Shaping a Minibinder to a Biotin/Lipoyl-Binding Carrier Protein

The binder covered a patch of strands and loops on a biotin/lipoyl-binding carrier protein from Pseudonocardia. Isoleucine, valine, proline and methionine gave this surface a largely nonpolar character, interrupted by glutamates. Every structure and effect described here was computed, and no binding measurements were involved.

Target sequence: MTTTVSALTPEPAGSTTTTDGEPTAATGPEEDLIRAEIPGTVLEVTVTVGDRVTAGGVVALLESMKMEIPVIAESAGTVTKVAVAEGWTVRMGDVVAASLPDGTPTEENTAHDPA

Starting binder sequence: SPPPPPPVSVVLREIIRQLGRLPEALEAAKKAGDKEAVEEIERQLEELKKDNRKEYEEFKRNS

The predicted pose of the binder on its target:
């Protein structure tokens, strides 16, 4: 019976009711929401679901205050959702994308072969 | 003994966060009729716009 304790519950869908009051903007284990920090108009969406992003990577460009404003991912990961499209208006705090973080801010498999 | 400067992406994101918050503060100051606060917030906003432009150009070169 205990043989299933570690294999069956590495965060599968089996026991999902551990949290209440969760906002529904992103759904999934430990997804990061990448939000607009400023209101504006979406000029360009620079990622697609399945794309990898780095910490500091751009997921979209907004226009605000006559400036081009990048929407920046905080952590490295894989894009799981794109919630906006070009020409859309967003408000501060609106979800632009979601990512599933890699669990490491810097990949150790990045070659240390920097000559 | 200041710490080393943060990455450009972190600096830029913080500038953008402040740019996003200042318009709300500006509207509150206007509603309150606080002309001195309005002027100060407008000064901060222009400074942050200049910083944003500079850091964004640096960000594009370094990313």
């Amino acid at each position: 019976m205990t043989t299933t304790v570690s294999a069956l519950t590495p965060e599968p869908a089996g026991s999902t009711t551990t949290t209440d009051g969760e906002p529904t903007a992103a759904t999934g284990p430990e997804e990061d929401l990448i939000r607009a920090e400023i209101p504006g108009t979406v000029l360009e969406v620079t990622v697609t679901v399945g794309d990898r992003v780095t910490a500091g990577g751009v997921v979209a460009l907004l226009e605000s205050m006559k400036m081009e404003i990048p929407v920046i991912a905080e952590s490295a990961g894989t894009v799981t959702k794109v919630a906006v499209a070009e020409g859309w208006t967003v408000r501060m705090g609106d979800v632009v994308a979601a990512s599933l973080p890699d669990g490491t801010p810097t990949e150790e498999n990045t070659a240390h072969d920097p000559a | 003994s200041p710490p080393p400067p943060p990455p450009v992406s972190v600096v830029l994101r913080e500038i953008i966060r402040q740019l996003g918050r200042l318009p709300e503060a500006l509207e509150a100051a206007k509603k309150a009729g606080d002309k001195e606060a309005v002027e100060e917030i407008e000064r901060q906003l222009e400074e942050l716009k200049k910083d944003n432009r500079k850091e964004y150009e640096e960000f594009k070169r370094n990313s």

The 63-residue binder presented two helices to the target. In each step, a variant was compared with the baseline, the best design up to that point.

The first step put alanine in place of Val38, a second-helix binder residue with no steady target contact. Predicted binding was essentially unchanged. Alanine made no steady contact either, so the trimmed atoms probably mattered little to the interface. The baseline kept valine.

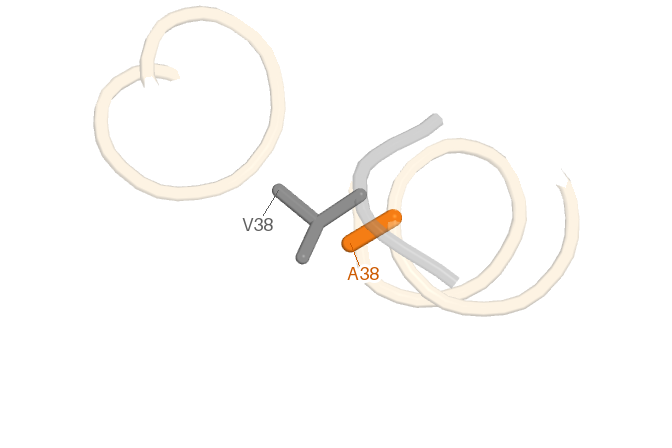
Alanine in place of Val38, with no target residue near enough to draw; close-ups show old side chains in gray, new ones in orange and target residues in blue. The close-ups each come from a single predicted structure, whose polar contacts are dashed; the text counts only contacts that most of the models share.

Next came phenylalanine in place of Tyr56, which lay in the second helix against the target's Glu68 and Pro70 and hydrogen-bonded to Glu68. The variant was predicted to bind worse. The ring still met both residues, but without a hydroxyl it lost the hydrogen bond, the likely cost. Tyrosine stayed.

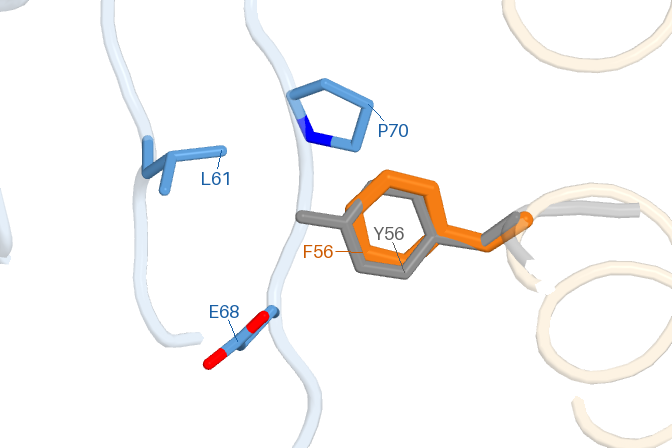
Phenylalanine in place of Tyr56, near target Leu61, Glu68 and Pro70.

One turn earlier, tyrosine was tried in place of Asn52, which touched the target's Met67. This was predicted to boost binding. Tyrosine kept that contact, reached target Ile69 and hydrogen-bonded to the backbone of Glu68. A long ring with a polar tip apparently suited nonpolar side chains bordering exposed backbone. The variant became the baseline.

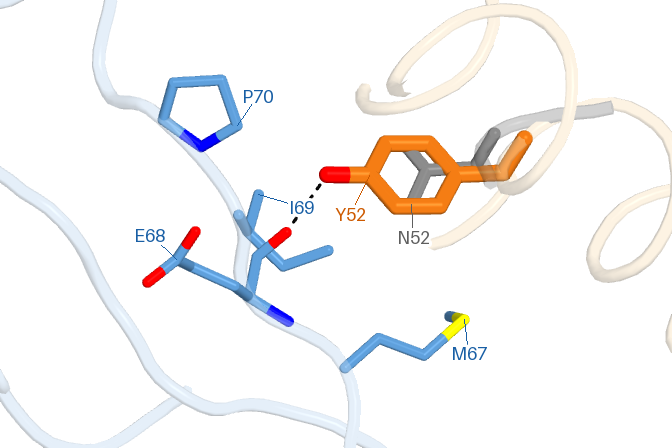
Tyrosine in place of Asn52, near target Met67, Glu68, Ile69 and Pro70.

In the first helix, arginine went in place of Gly20, which only grazed the target's Glu37, Ile38 and Met92. The mutation was predicted to destabilize the complex greatly. Arginine bonded to the Glu37 backbone and met Met92, but binder Ile16 lost target Pro70, and binder Pro23 and Leu45 lost target Met65. Its bulk probably disturbed the close seating of the helices, and glycine was retained.

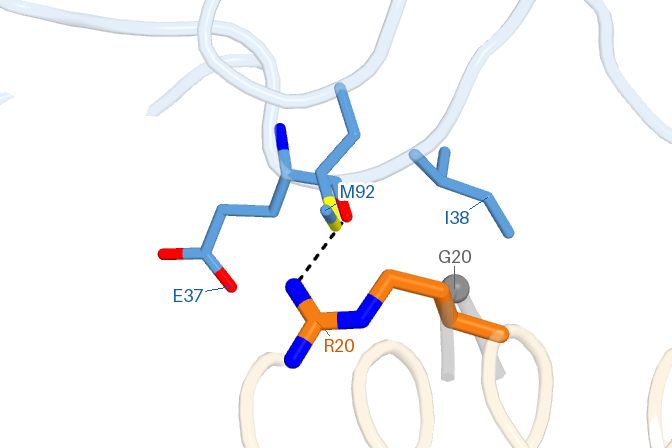
Arginine in place of Gly20, near target Glu37, Ile38 and Met92.

The following step put tyrosine in place of Phe59, a second-helix residue resting on the target's Val58, Pro70 and Ile72. The variant was predicted to bind about equally well. Tyrosine preserved this packing and added a hydrogen bond to the backbone of target Gly56, which may only have repaid the cost of shedding water. The baseline stood.

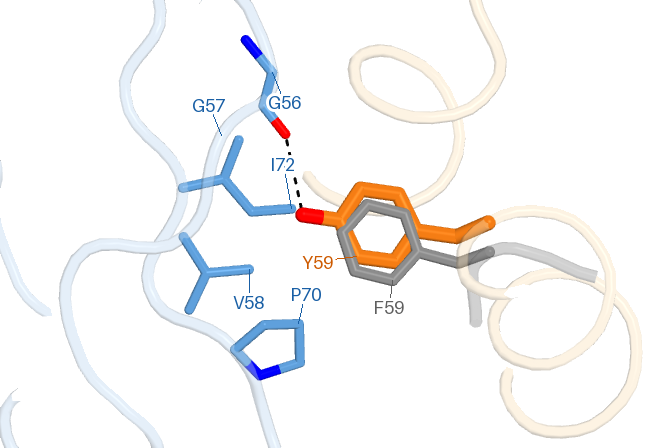
Tyrosine in place of Phe59, near target Gly56, Gly57, Val58, Pro70 and Ile72.

Two first-helix mutations came together: phenylalanine in place of Leu19, which brushed the target's Ile38, Met65 and Met67, and histidine in place of Glu24, which brushed its Met92. The pair was predicted to diminish binding sharply. Phenylalanine met Met65 and Met67 and histidine found no steady partner, while binder Leu45 and Lys49 lost their methionine contacts. The ring may have displaced them, although neither mutation was tested alone. Both were dropped.

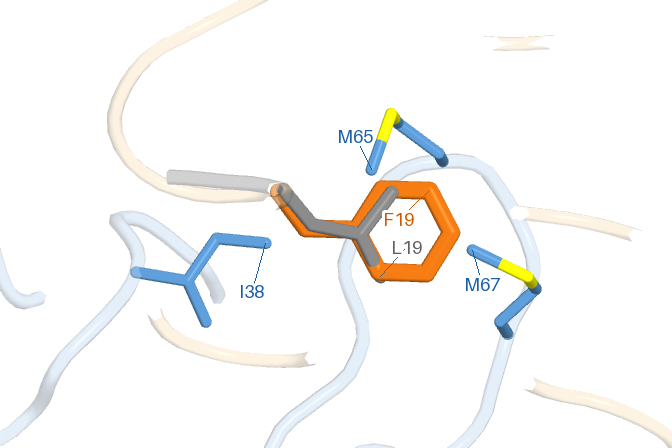
Phenylalanine in place of Leu19, near target Ile38, Met65 and Met67.

Another step combined leucine in place of Arg13 with tyrosine in place of Phe59. The first-helix arginine had touched the target's Ile72 and formed salt bridges with Glu37 and Glu74; Phe59 had covered Val58, Pro70 and Ile72. The variant was predicted to bind better. Leucine lay against both glutamates, binder Arg17 added a salt bridge to Glu74, and tyrosine again bonded to the target's Gly56 backbone. Since tyrosine alone had been neutral, leucine probably made the difference, perhaps by leaving the charge pairing to Arg17. Both mutations entered the baseline.

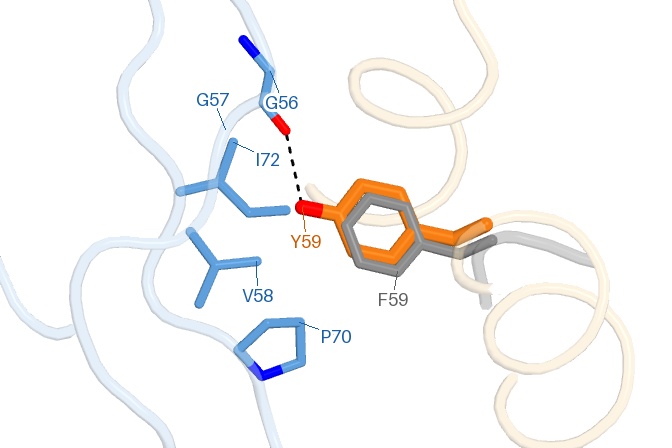
Tyrosine in place of Phe59, one of two mutations, near target Gly56, Gly57, Val58, Pro70 and Ile72.

Tryptophan was then put in place of Lys49, which stretched from the second helix across the target's Met65 and Met67. Far worse binding was predicted. Tryptophan also reached target Ile69, but the binder shifted, and its Leu13 left both glutamates. The rigid rings probably could not fit where a flexible chain had, so lysine stayed.

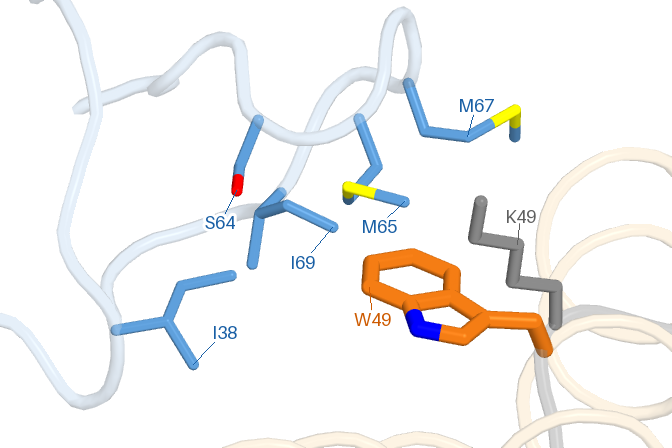
Tryptophan in place of Lys49, near target Ile38, Ser64, Met65, Met67 and Ile69.

Leucine was tried in place of Tyr59, which bonded to the target's Gly56 backbone and covered Val58, Pro70 and Ile72. This was predicted to destabilize the complex severely, and it was discarded. Leucine merely skimmed Val58. Because phenylalanine had served as well as tyrosine, the missing ring probably mattered more than the missing hydrogen bond.

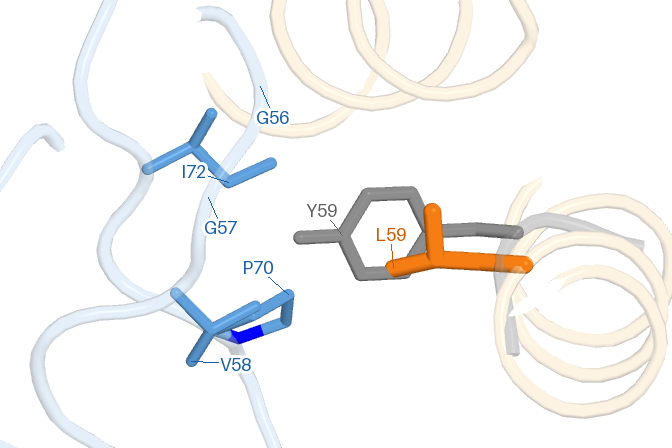
Leucine in place of Tyr59, near target Gly56, Gly57, Val58, Pro70 and Ile72.

Leucine also went in place of Tyr52, the partner of target Met67, Ile69 and the Glu68 backbone. The variant was predicted to bind worse. Like the original asparagine, leucine touched only Met67, and binder Tyr59 lost target Pro70 and Ile72. The site seemed to need tyrosine's reach and hydroxyl, and the baseline kept it.

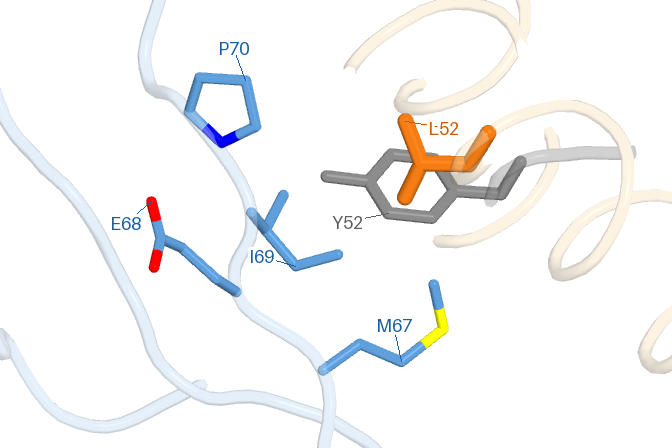
Leucine in place of Tyr52, near target Met67, Glu68, Ile69 and Pro70.

Next door, tryptophan was put in place of Arg53, which leaned on the target's Met67. The mutation was predicted to diminish binding and was not kept. Tryptophan made no steady target contact, so its large surface apparently went unused.

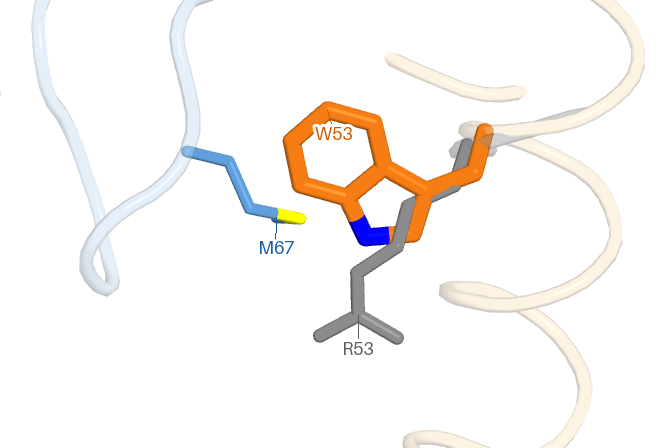
Tryptophan in place of Arg53, near target Met67.

Isoleucine in place of Arg53 altered the same contact with target Met67. Predicted binding stayed about level, and arginine remained. Isoleucine scarcely reached the methionine, suggesting that this contact was dispensable and that its loss did not fully explain the tryptophan result.

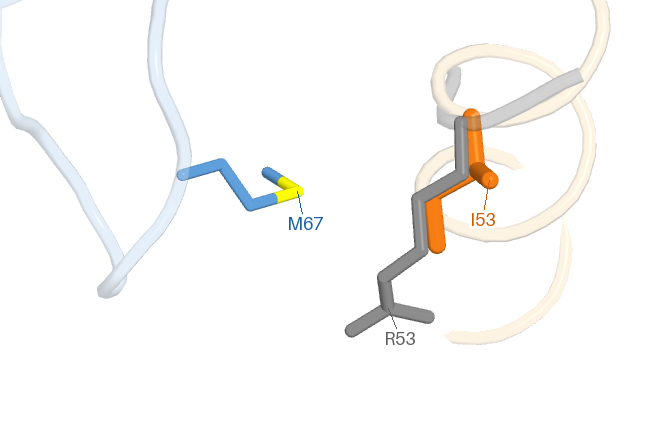
Isoleucine in place of Arg53, near target Met67.

In the first helix, asparagine in place of Ile16 was paired with tyrosine in place of Arg21. Ile16 had nestled against the target's Ile38, Ile69 and Pro70, whereas Arg21 had no steady contact. The variant was predicted to bind far worse and was set aside. No reliable placement on the target emerged. A polar amide in a nonpolar site was a plausible cause, but the two effects could not be separated.

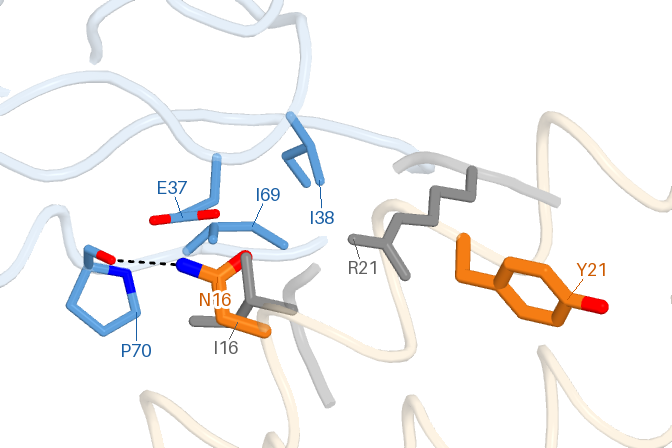
Asparagine in place of Ile16 and tyrosine in place of Arg21, with target Glu37, Ile38, Ile69 and Pro70.

Tryptophan was tried in place of Tyr56, which hydrogen-bonded to target Glu68 and rested on it and Pro70. This was predicted to destabilize the complex. Tryptophan kept those interactions and added target Leu61, yet binder Leu13 lost both glutamates and contacts near the binder's N-terminus rearranged. A hydrogen bond was apparently not enough if the ring's size disturbed the fit elsewhere. Tyrosine stayed.

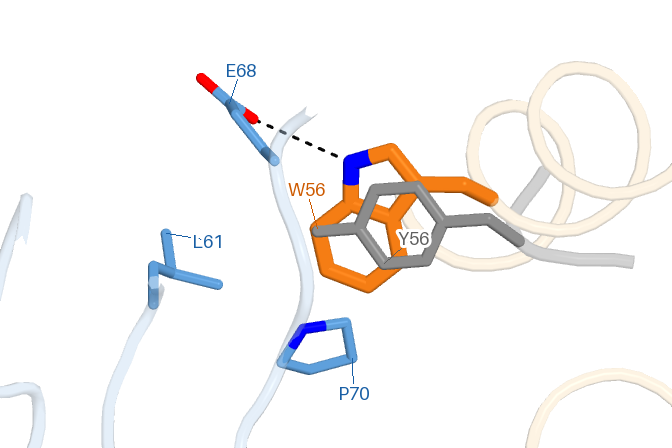
Tryptophan in place of Tyr56, near target Leu61, Glu68 and Pro70.

Tyrosine in place of Ile16 came with lysine in place of Leu19. Ile16 had met the target's Ile38, Ile69 and Pro70, and Leu19 had lightly touched its Ile38, Met65 and Met67. The pair was predicted to diminish binding drastically, and neither was kept. The model could not place this variant with confidence. Crowding by the ring or a charge amid nonpolar residues could have been responsible.

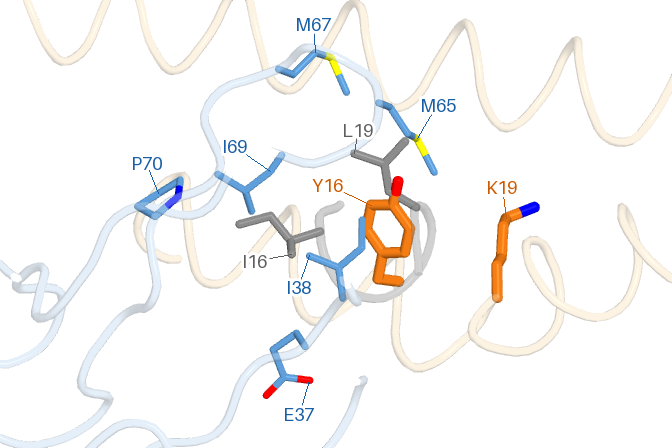
Tyrosine in place of Ile16 and lysine in place of Leu19, laid onto the baseline pose with target Glu37, Ile38, Met65, Met67, Ile69 and Pro70.

Asparagine was put in place of Tyr56, the hydrogen-bond partner of target Glu68 and neighbor of Pro70. The variant was predicted to bind worse and was dropped. Asparagine hardly reached either residue. With the phenylalanine and tryptophan results, this suggested that both tyrosine's size and its hydroxyl counted.

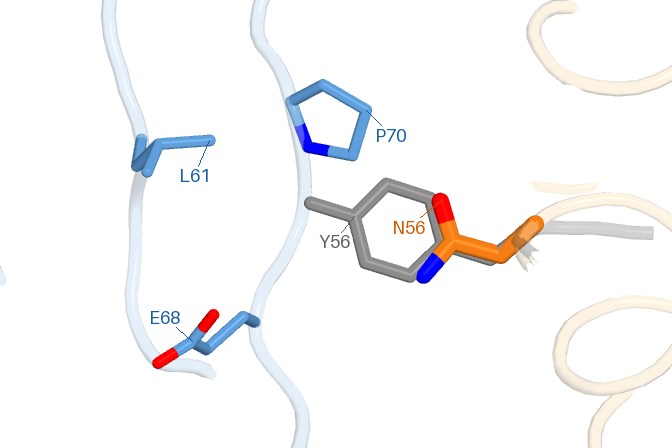
Asparagine in place of Tyr56, near target Leu61, Glu68 and Pro70.

Leucine was tried in place of Pro23, a first-helix residue touching the target's Met65. The mutation was predicted to stabilize the complex. Leucine kept that contact and extended to target Ile38 and Pro39, while binder Leu19 settled against Met65 and Glu24 against Met92. It probably filled nonpolar space between two target loops that proline had left open. This variant became the baseline.

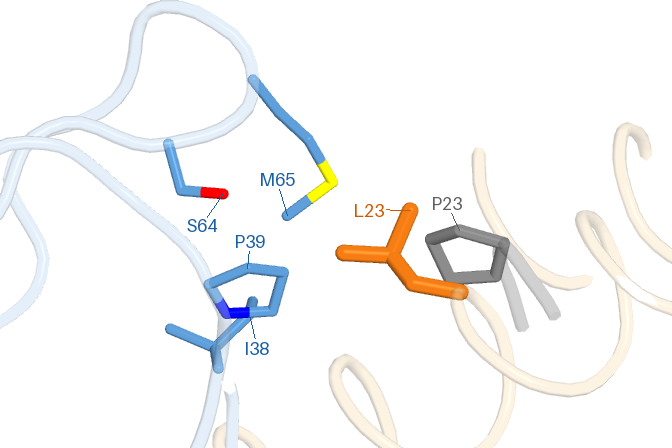
Leucine in place of Pro23, near target Ile38, Pro39, Ser64 and Met65.

That design, carrying Leu13, Leu23, Tyr52 and Tyr59, was the best overall. It was predicted to bind far better than the starting binder, with a confidently modelled interface.

Final binder sequence: SPPPPPPVSVVLLEIIRQLGRLLEALEAAKKAGDKEAVEEIERQLEELKKDYRKEYEEYKRNS

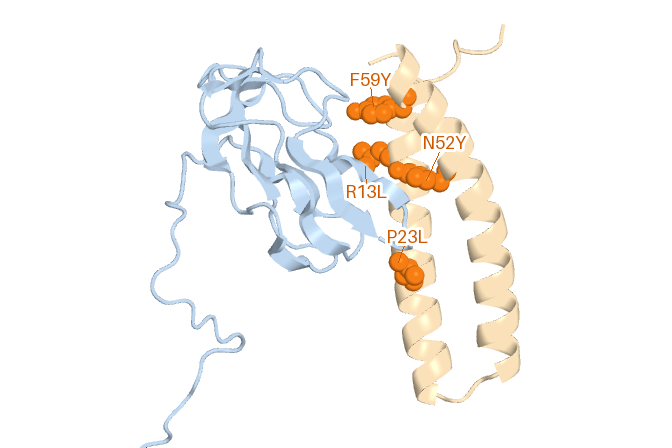
The final complex, with the target pale blue, the binder pale orange and side chains that differ from the start as orange spheres.

The predictions favored closely fitted nonpolar side chains on the first helix: isoleucine at binder position 16, over target Ile69 and Pro70, and leucine at 23, against Ile38, Pro39 and Met65. Leucine at 13 and arginine at 17 together suited the target's Glu37 and Glu74. On the second helix, they favored tyrosines at 52 and 56, bonding to the backbone and side chain of target Glu68, and an aromatic ring at 59, over Val58 and Ile72.

They argued against shrinking those three rings, against arginine at 20, and against tryptophan at 49, 53 or 56. Changes at 16 and 19 also fared poorly, though only pairs were tested. On this surface, added contacts tended to improve predicted binding only when the rest of the interface stayed seated.